The starting design is a nanobody (VHH) modelled against an animal profilin, a small actin-binding protein.

Target sequence: MSWDSYIDNLVAQTKDASGTAHADKACIIGIDGGAAWTSNGHACALQLQGSEGANIARCFKGKDFSAFMAGGIHVEGTKYQFLREEDGKLVLAKKKEHGSITLQASKTAVVIGHCPEGGQQGNLNKGVAVIAEYLESLGM

Starting design: EVQLVESGGGLVQPGRSLTLSCAASGFVSDLLVVGWYRQAPGKQRELVAAIDFDKITYADSVKGRFTISRDNAKNSIYLQMNSLRPEDTALYYCAAAEELLAPFYWGQGTQVTVSS

This is the structural model for those sequences.
């Protein structure tokens, strides 16, 4: 078992009653510095570029999302529009024709999922939450 | 199917060290998450330390004093406890899970008492 198994489980947890998964990509990064725990080799890996991981981690570590509000959230080179933050742990973002991003922190990680255009972010949120809350229950 | 048995607890003076051991039997190579938890009288069980794949975490109260490790060849999980304090007094449990999101297997616990 590896961190990449968390990608598989997250995607499965986004399935609706018809069996359609609403996440196509995901990753887990560390909240201190944004280094990926998941590899880029997985078929559904969300591959953060350049300083994207560090920028995301910094906001969650400090619970200060003003940079997201001002400049959006850059994921795989695409700028997603910040929609809202909840409880310093959950961030939702969206980009027309690219879909939506859900980010949720645990104590030591940020779980990030992508829902393609036409999918349901609510189902994505469920899968992201299951993984982030499991890590939180382990003290992670 | 997996059984966990703790050992190494006892009565020690503040500032001393103890090593707890947890022997796992069954399909130990399949264990995804391993950890140590503790419960003091009248308190909820709390995480002390855990290993999830290649990541280790510690409760803030034990960082720098306790070290978790595992030895897959011996099917064993260890907790090295240094600079023990009276507030470390608790029943210490070994815990493990075979799969992501699976319920933990729990040992029966080993008592650690730190007092003058």

All structures and changes in binding described here are computed predictions, not laboratory measurements. Residues are numbered sequentially along each chain, not by an antibody scheme.

The binder sits across profilin's two terminal helices and the chain ends beside them. In CDR2, Asp52, Phe53, Asp54 and Lys55 gather around the target's Trp3, while Thr57 meets the target's C-terminal tail. In CDR3, Leu100 and Leu101 span the two helices. The binder's Val33 (CDR1) and Phe104 (CDR3) both rest on the target's Leu138. Each mutant is made from, and compared with, the best design so far, called the template.

I51Y puts a large aromatic side chain in place of a CDR2 isoleucine that has no steady contact with profilin. The substitution leaves the binder's predicted hold looser than the template's. The mutant cannot be placed reliably on the target, so contacts do not explain the loss. Ile51 may help support the loop from within.

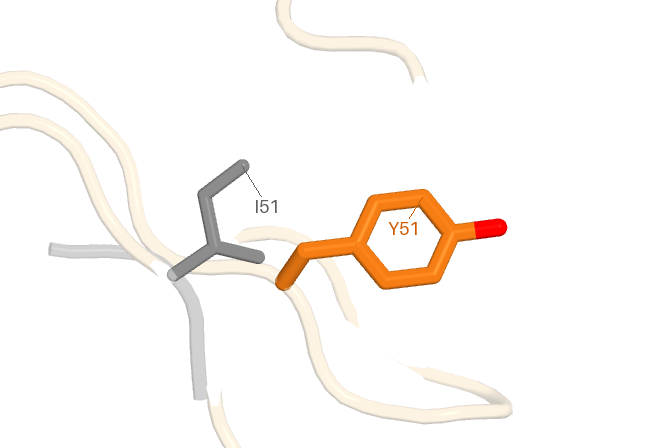
I51Y, with the old side chain gray and the new one orange; target residues, blue in the close-ups, are too distant to be drawn here. In every panel, a dashed line is a polar contact in that particular model; the discussion ignores those that don't recur across predictions.

D54G removes the CDR2 side chain that hydrogen-bonds to the target's Trp3. Our model suggests that this hinders recognition of profilin, and it offers no dependable pose. Glycine cannot make the side-chain bond and also makes the backbone more flexible, either of which could be responsible.

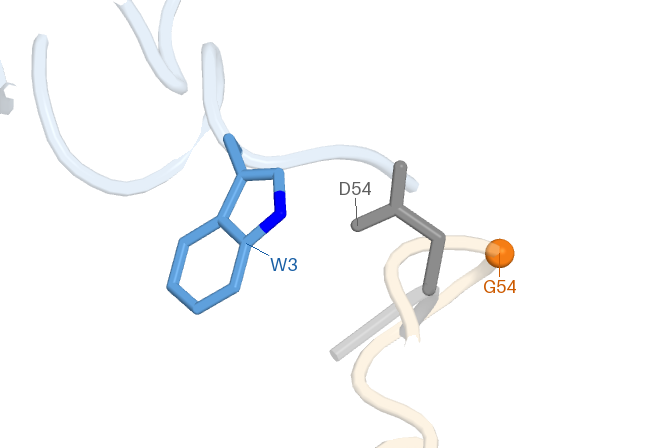
D54G beside the target's Trp3.

L101S puts a small polar residue in CDR3, where leucine lies against the target's Asn9, Val130 and Tyr134. What it produces is weaker predicted binding. The mutant's placement is uncertain, but serine is probably too short and polar to cover this largely hydrophobic patch.

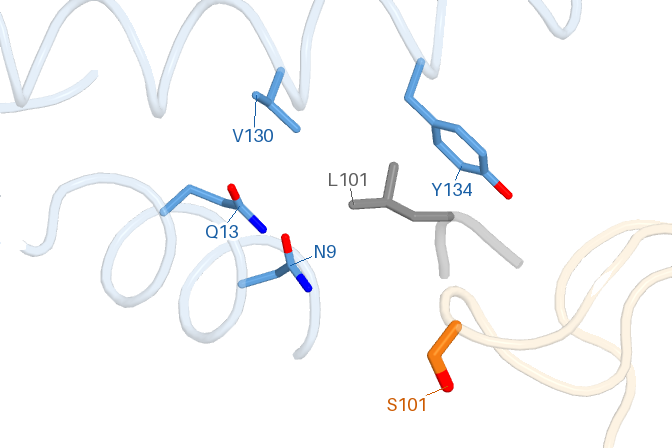
L101S laid onto the template's pose, with the target's Asn9, Gln13, Val130 and Tyr134.

E99M/L100W changes two CDR3 neighbours: Glu99, which only grazes the target's Tyr134, and Leu100, which contacts its Tyr6, Asn9 and Tyr134. Computed against the template, the outcome is negative for binding, with no well-defined complex. Tryptophan may be too bulky for the space between the helices, though its effect cannot be separated from the loss of the glutamate.

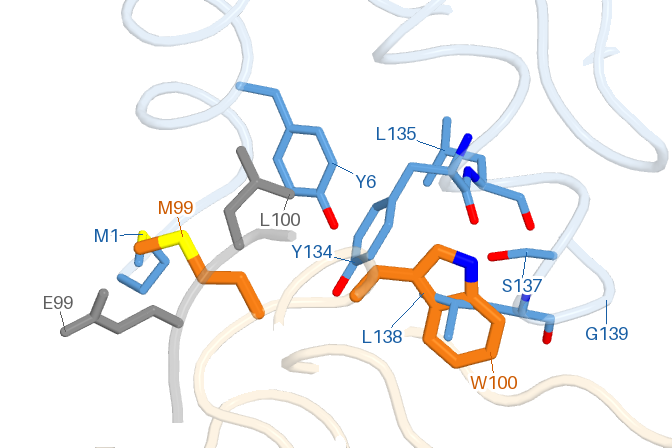
E99M/L100W laid onto the template's pose, with target residues including Tyr6, Tyr134 and Leu138.

L100F/L101R replaces both CDR3 leucines, which together cover the target's Tyr6, Asn9, Val130 and Tyr134. The prediction is for weakened binding relative to the template. No trustworthy pose emerges. A rigid ring at 100 or a partly buried charge at 101 could each be costly.

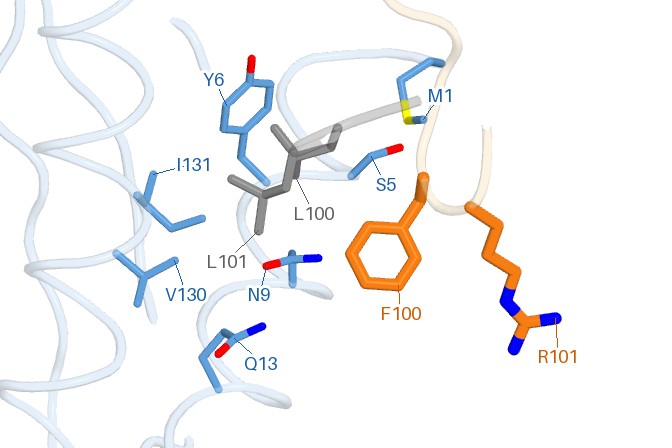
L100F/L101R laid onto the template's pose, with target residues including Tyr6, Asn9, Val130 and Ile131.

L101P exchanges the leucine lying on the target's Asn9, Val130 and Tyr134 for proline. With it, the modelled binder may well bind less avidly, and its position on profilin is unresolved. Proline has less reach than leucine and restricts the backbone, so it plausibly both uncovers the patch and distorts CDR3.

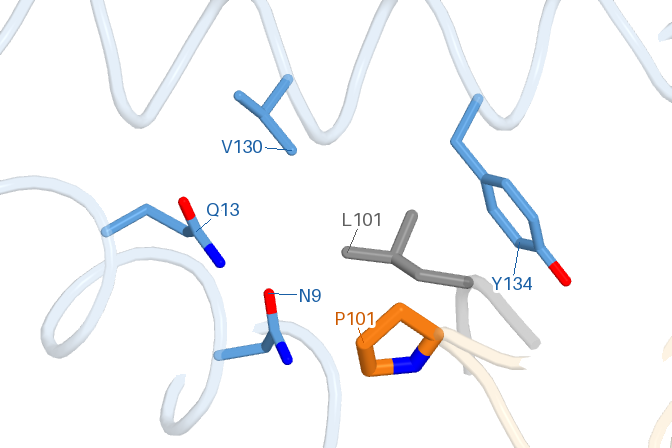
L101P laid onto the template's pose, near the target's Asn9, Gln13, Val130 and Tyr134.

L101W offers the same target patch a much larger hydrophobic side chain than leucine. It leaves the predicted hold looser than the template's, again without a reliable pose. Since serine, proline and tryptophan all lose ground, the site seems to select for size and shape as well as hydrophobicity. The starting design is still the template.

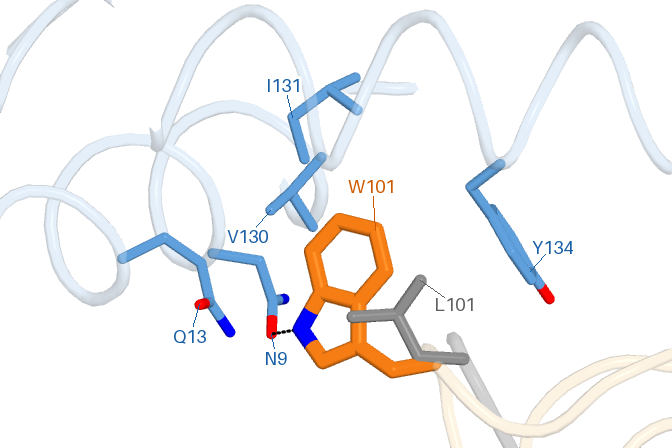
L101W with the target's Asn9, Gln13, Val130, Ile131 and Tyr134.

D30S/L100I removes a CDR1 charge that makes no steady target contact and reshapes the CDR3 leucine touching profilin's Tyr6, Asn9 and Tyr134. Our model suggests that the pair greatly enhances recognition, and this mutant becomes the template. The binder's Ile100 keeps the leucine's partners and adds the target's Ser5, while its Ser30 has no steady contact either. Isoleucine branches closer to the backbone and may fit the N-terminal helix better, but an indirect effect of the serine is also possible, so neither substitution gets sole credit.

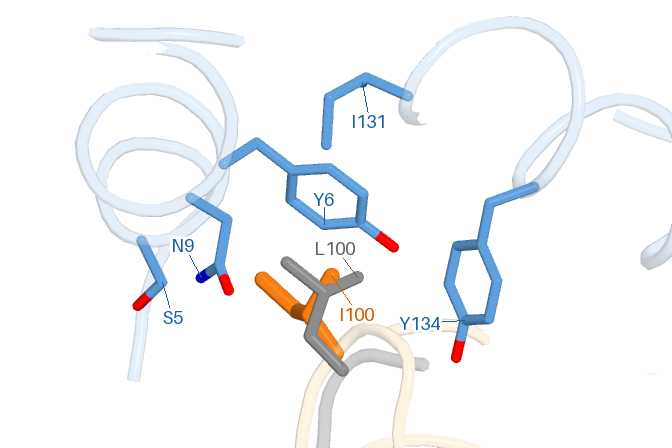
L100I with the target's Ser5, Tyr6, Asn9, Ile131 and Tyr134.

L32V shortens the CDR1 side chain that leans on the target's Met1. What it produces is much tighter predicted binding, and it is carried forward in the template. Val32 has no steady target contact in this mutant, so new contacts do not explain the gain. Perhaps the smaller residue relieves crowding or lets the binder's loops settle better.

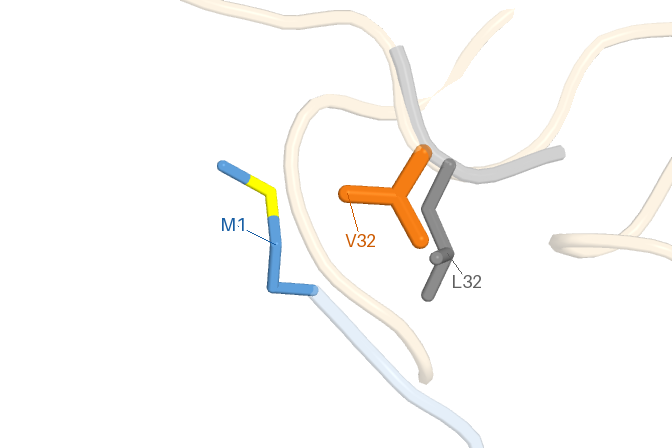
L32V near the target's Met1.

K55T puts a short, branched, polar residue in CDR2, where lysine lies against the target's Trp3 and Trp37. Computed against the template, the outcome is strongly negative for binding, and the complex is no longer well defined. Lysine can lay its long hydrocarbon stem along an aromatic ring and offer its positive charge to a ring face. Threonine probably cannot replace either interaction.

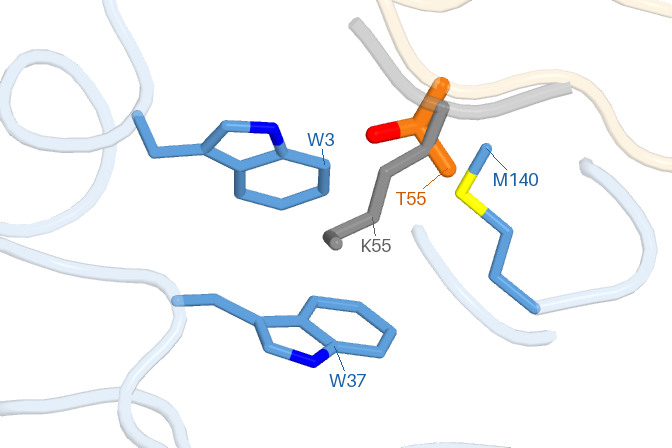
K55T laid onto the template's pose, with the target's Trp3, Trp37 and Met140.

K55V replaces that same tryptophan-contacting lysine with a short, purely hydrophobic residue. The prediction is for greatly weakened binding relative to the template. Val55 touches the target's Trp3 and Met140 but no longer reaches Trp37. Lost length, lost charge or both may account for the result.

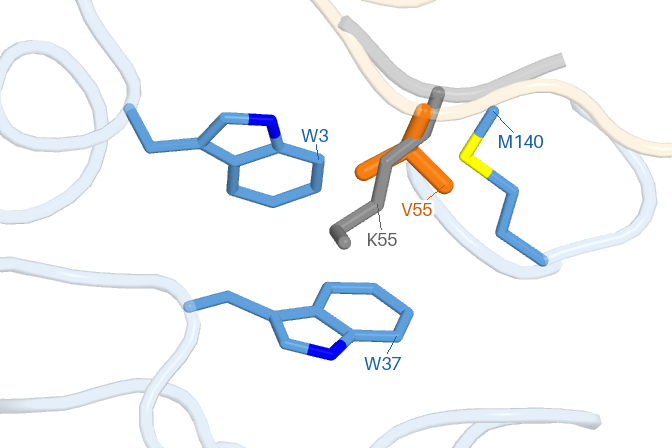
K55V with the target's Trp3, Trp37 and Met140.

D52Y/K55V combines that lysine substitution with a change at the binder's Asp52, which in the template contacts profilin's Trp3, Tyr6, Leu138 and Met140 and hydrogen-bonds to Tyr6. With this pair, the binder is expected to bind far less avidly. Tyr52 touches the target's Trp3, Tyr6, Leu135 and Met140, keeps a hydrogen bond to Tyr6 and adds a backbone hydrogen bond with Trp3. Val55 meets both target tryptophans.

However, the whole pose shifts. The binder's Val33 and Leu47 leave the target's Leu138, which the binder's Tyr37 now touches and hydrogen-bonds to. The binder's Asp54 loses its bond to profilin's Trp3, and its Asp60 approaches the like-charged Asp32 of the target. Good local contacts can thus accompany a poorer overall arrangement. Because K55V alone is already very costly, the tyrosine's share of the loss is unknown.

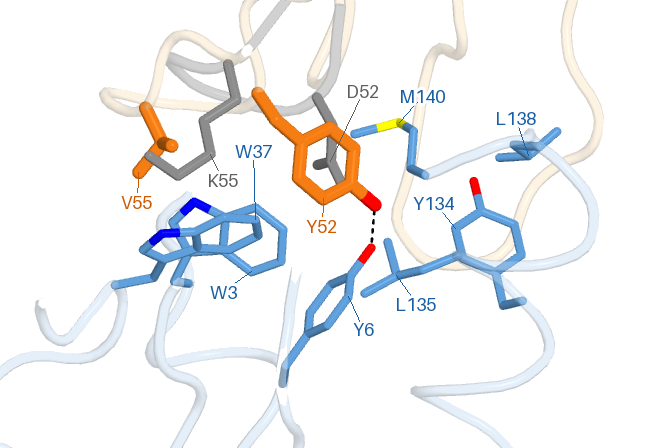
D52Y/K55V with target residues including Trp3, Tyr6, Trp37, Leu138 and Met140.

F53W/K55Y enlarges the CDR2 ring resting on the target's Met1, Ser2 and Trp3, and puts another ring where lysine meets the target's Trp3 and Trp37. It leaves the predicted hold far looser than the template's. Trp53 keeps the target's Met1 and Ser2 and hydrogen-bonds to the Ser2 backbone, but loses Trp3. Tyr55 touches the target's Trp3, Trp37, Thr108 and Met140, while the binder's Ile100 slips off profilin's Ser5. The missing lysine charge is a plausible cause, although the two substitutions cannot be disentangled.

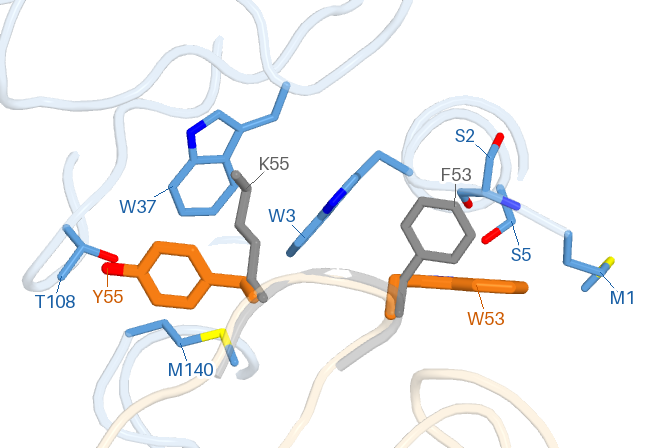
F53W/K55Y with target residues including Met1, Ser2, Trp3, Trp37, Thr108 and Met140.

K55L replaces the lysine against the target's Trp3 and Trp37 with an uncharged side chain longer than valine. Our model suggests that this severely hinders recognition. Leu55 still touches both tryptophans, so the contacts alone do not explain the loss. Every replacement tried here removes the positive charge, which points to a cation–π or broader electrostatic contribution. The template keeps Lys55.

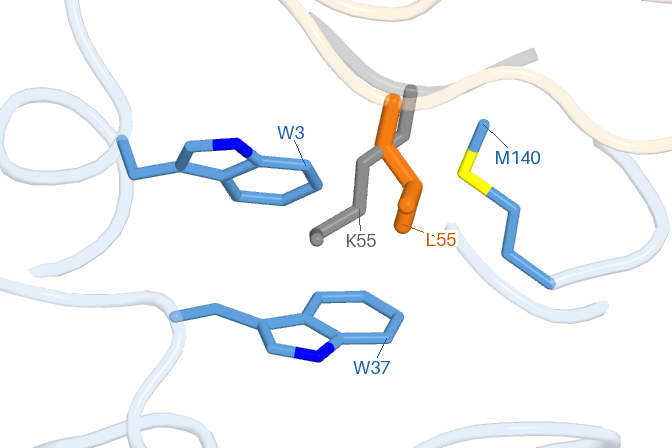
K55L with the target's Trp3, Trp37 and Met140.

T57S removes a methyl group from the CDR2 threonine that lies on the target's Gly139 and Met140 and hydrogen-bonds to the Gly139 backbone. What it produces is tighter predicted binding, and the mutant becomes the template. Ser57 stays against both residues, but its hydrogen bond moves to the backbone of the target's Leu138. Elsewhere, the binder's Ile100 loses contact with profilin's Tyr134. The smaller side chain may let the hydroxyl find a better angle against the tail.

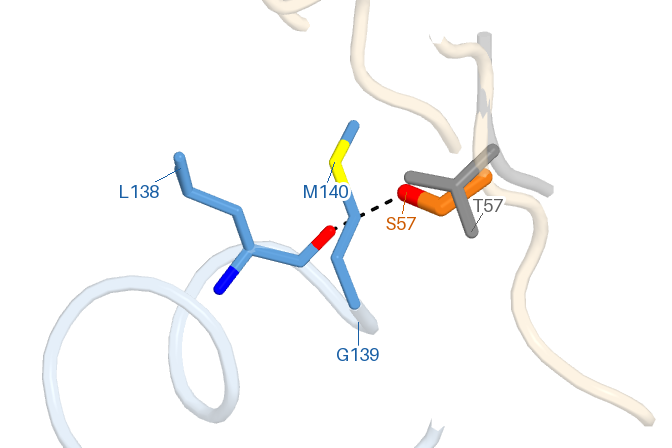
T57S with the target's Leu138, Gly139 and Met140.

D52L/F104H changes two binder residues that touch the target's Leu138; Asp52 also contacts profilin's Trp3 and Met140 and hydrogen-bonds to its Tyr6. Computed against the template, the outcome is negative for binding. Leu52 retains the target's Trp3, Leu138 and Met140 but loses Tyr6 entirely, and His104 only brushes Leu138. The backbone hydrogen bond between the binder's Leu101 and the target's Tyr134 also disappears. Lost polar bonds and thinner hydrophobic cover could both contribute, and neither substitution is tested alone.

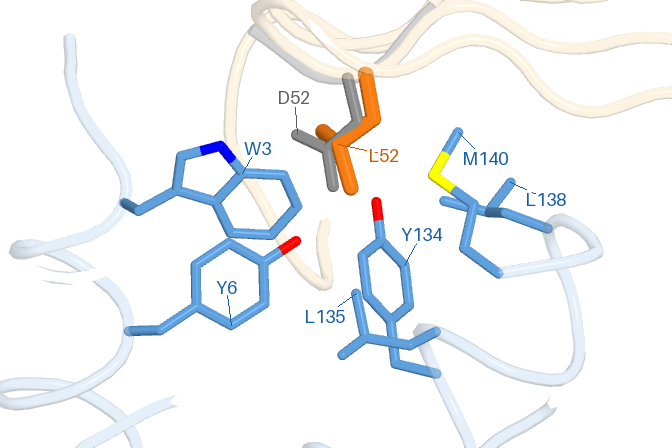
D52L with target residues including Trp3, Tyr6, Leu138 and Met140.

A50I adds bulk to a CDR2 alanine that just reaches the target's Leu138 and Met140. The prediction is for weakened binding relative to the template. Ile50 now sits against Leu138, the binder's Asp52 gains a backbone hydrogen bond with profilin's Trp3, and its Ile100 regains profilin's Tyr134. In exchange, Asp52 loses the target's Leu138, and the binder's Ser57 loses both its bond to that residue and its contact with the target's Gly139. The larger side chain seems to displace neighbours that were gripping the tail.

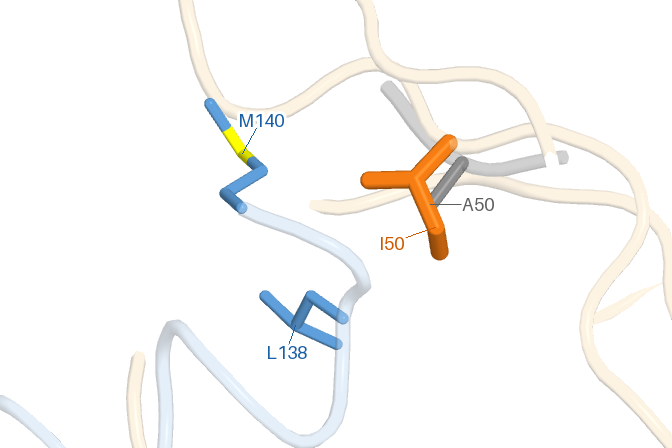
A50I beside the target's Leu138 and Met140.

L101W is now made on the current template, where Leu101 contacts the target's Asn9, Val130, Ile131 and Tyr134 and has a backbone hydrogen bond with Tyr134. With tryptophan, the binder is expected to bind far less avidly. Trp101 preserves all these interactions and adds a hydrogen bond to the target's Asn9, so the contacts give no explanation. Strain from accommodating the large ring is one possibility, consistent with its loss on the starting design.

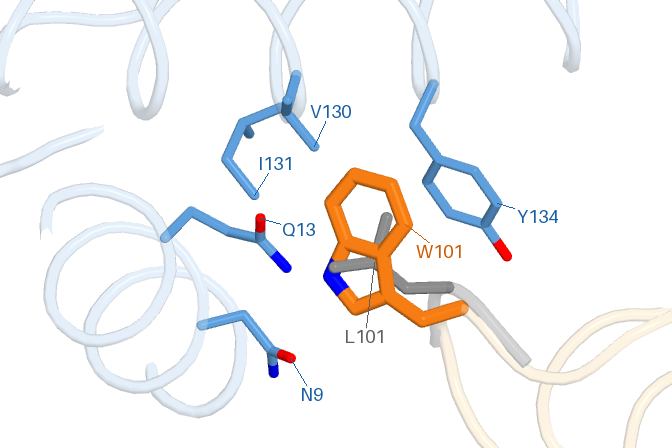
L101W among the target's Asn9, Gln13, Val130, Ile131 and Tyr134.

The best design of the series is D30S/L32V/T57S/L100I, which ranks far above the start in predicted binding and has a confidently modelled interface.

Final design: EVQLVESGGGLVQPGRSLTLSCAASGFVSSLVVVGWYRQAPGKQRELVAAIDFDKISYADSVKGRFTISRDNAKNSIYLQMNSLRPEDTALYYCAAAEEILAPFYWGQGTQVTVSS

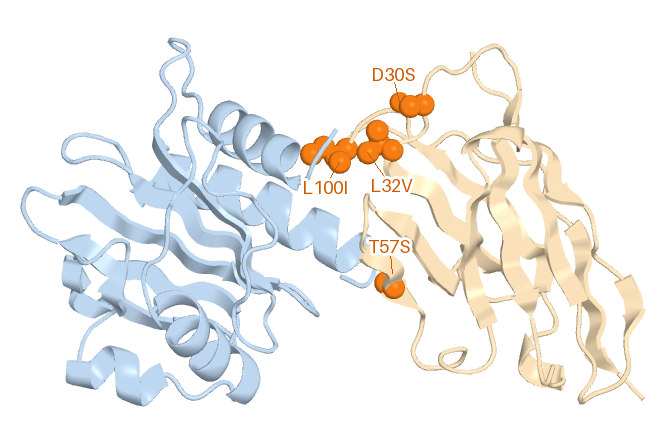
The whole final complex, with profilin pale blue, the binder pale orange and the side chains of D30S/L32V/T57S/L100I as orange spheres.

The predictions favor a binder that holds both ends of profilin with CDR2. Around the target's Trp3 and Tyr6, that means hydrogen-bonding aspartates at binder positions 52 and 54 and phenylalanine at 53, though 52 and 53 are varied only in double mutants. The clearest preference is for a long, positive lysine at 55 against the target's Trp3 and Trp37. At the target's C-terminal tail, small binder residues do best: serine at 57 to bond with the backbone and alanine at 50 to leave room. The binder's Val33, Leu47 and Phe104 provide hydrophobic cover for profilin's Leu138, and its framework Asp60 forms a salt bridge with profilin's Lys107.

Across the helices, the predictions favor medium-sized aliphatic side chains in CDR3, with leucine at 101 and isoleucine at 100, the latter tested only together with Ser30. They also prefer valine to leucine at binder position 32, which touches the target's Met1 in the final model, and isoleucine to tyrosine at 51. The changes to avoid are removing the charge at 55, stripping the side chain from 54, putting serine or proline at 101, and adding bulk at 50 or in CDR3, even when the larger residue appears to make more contacts.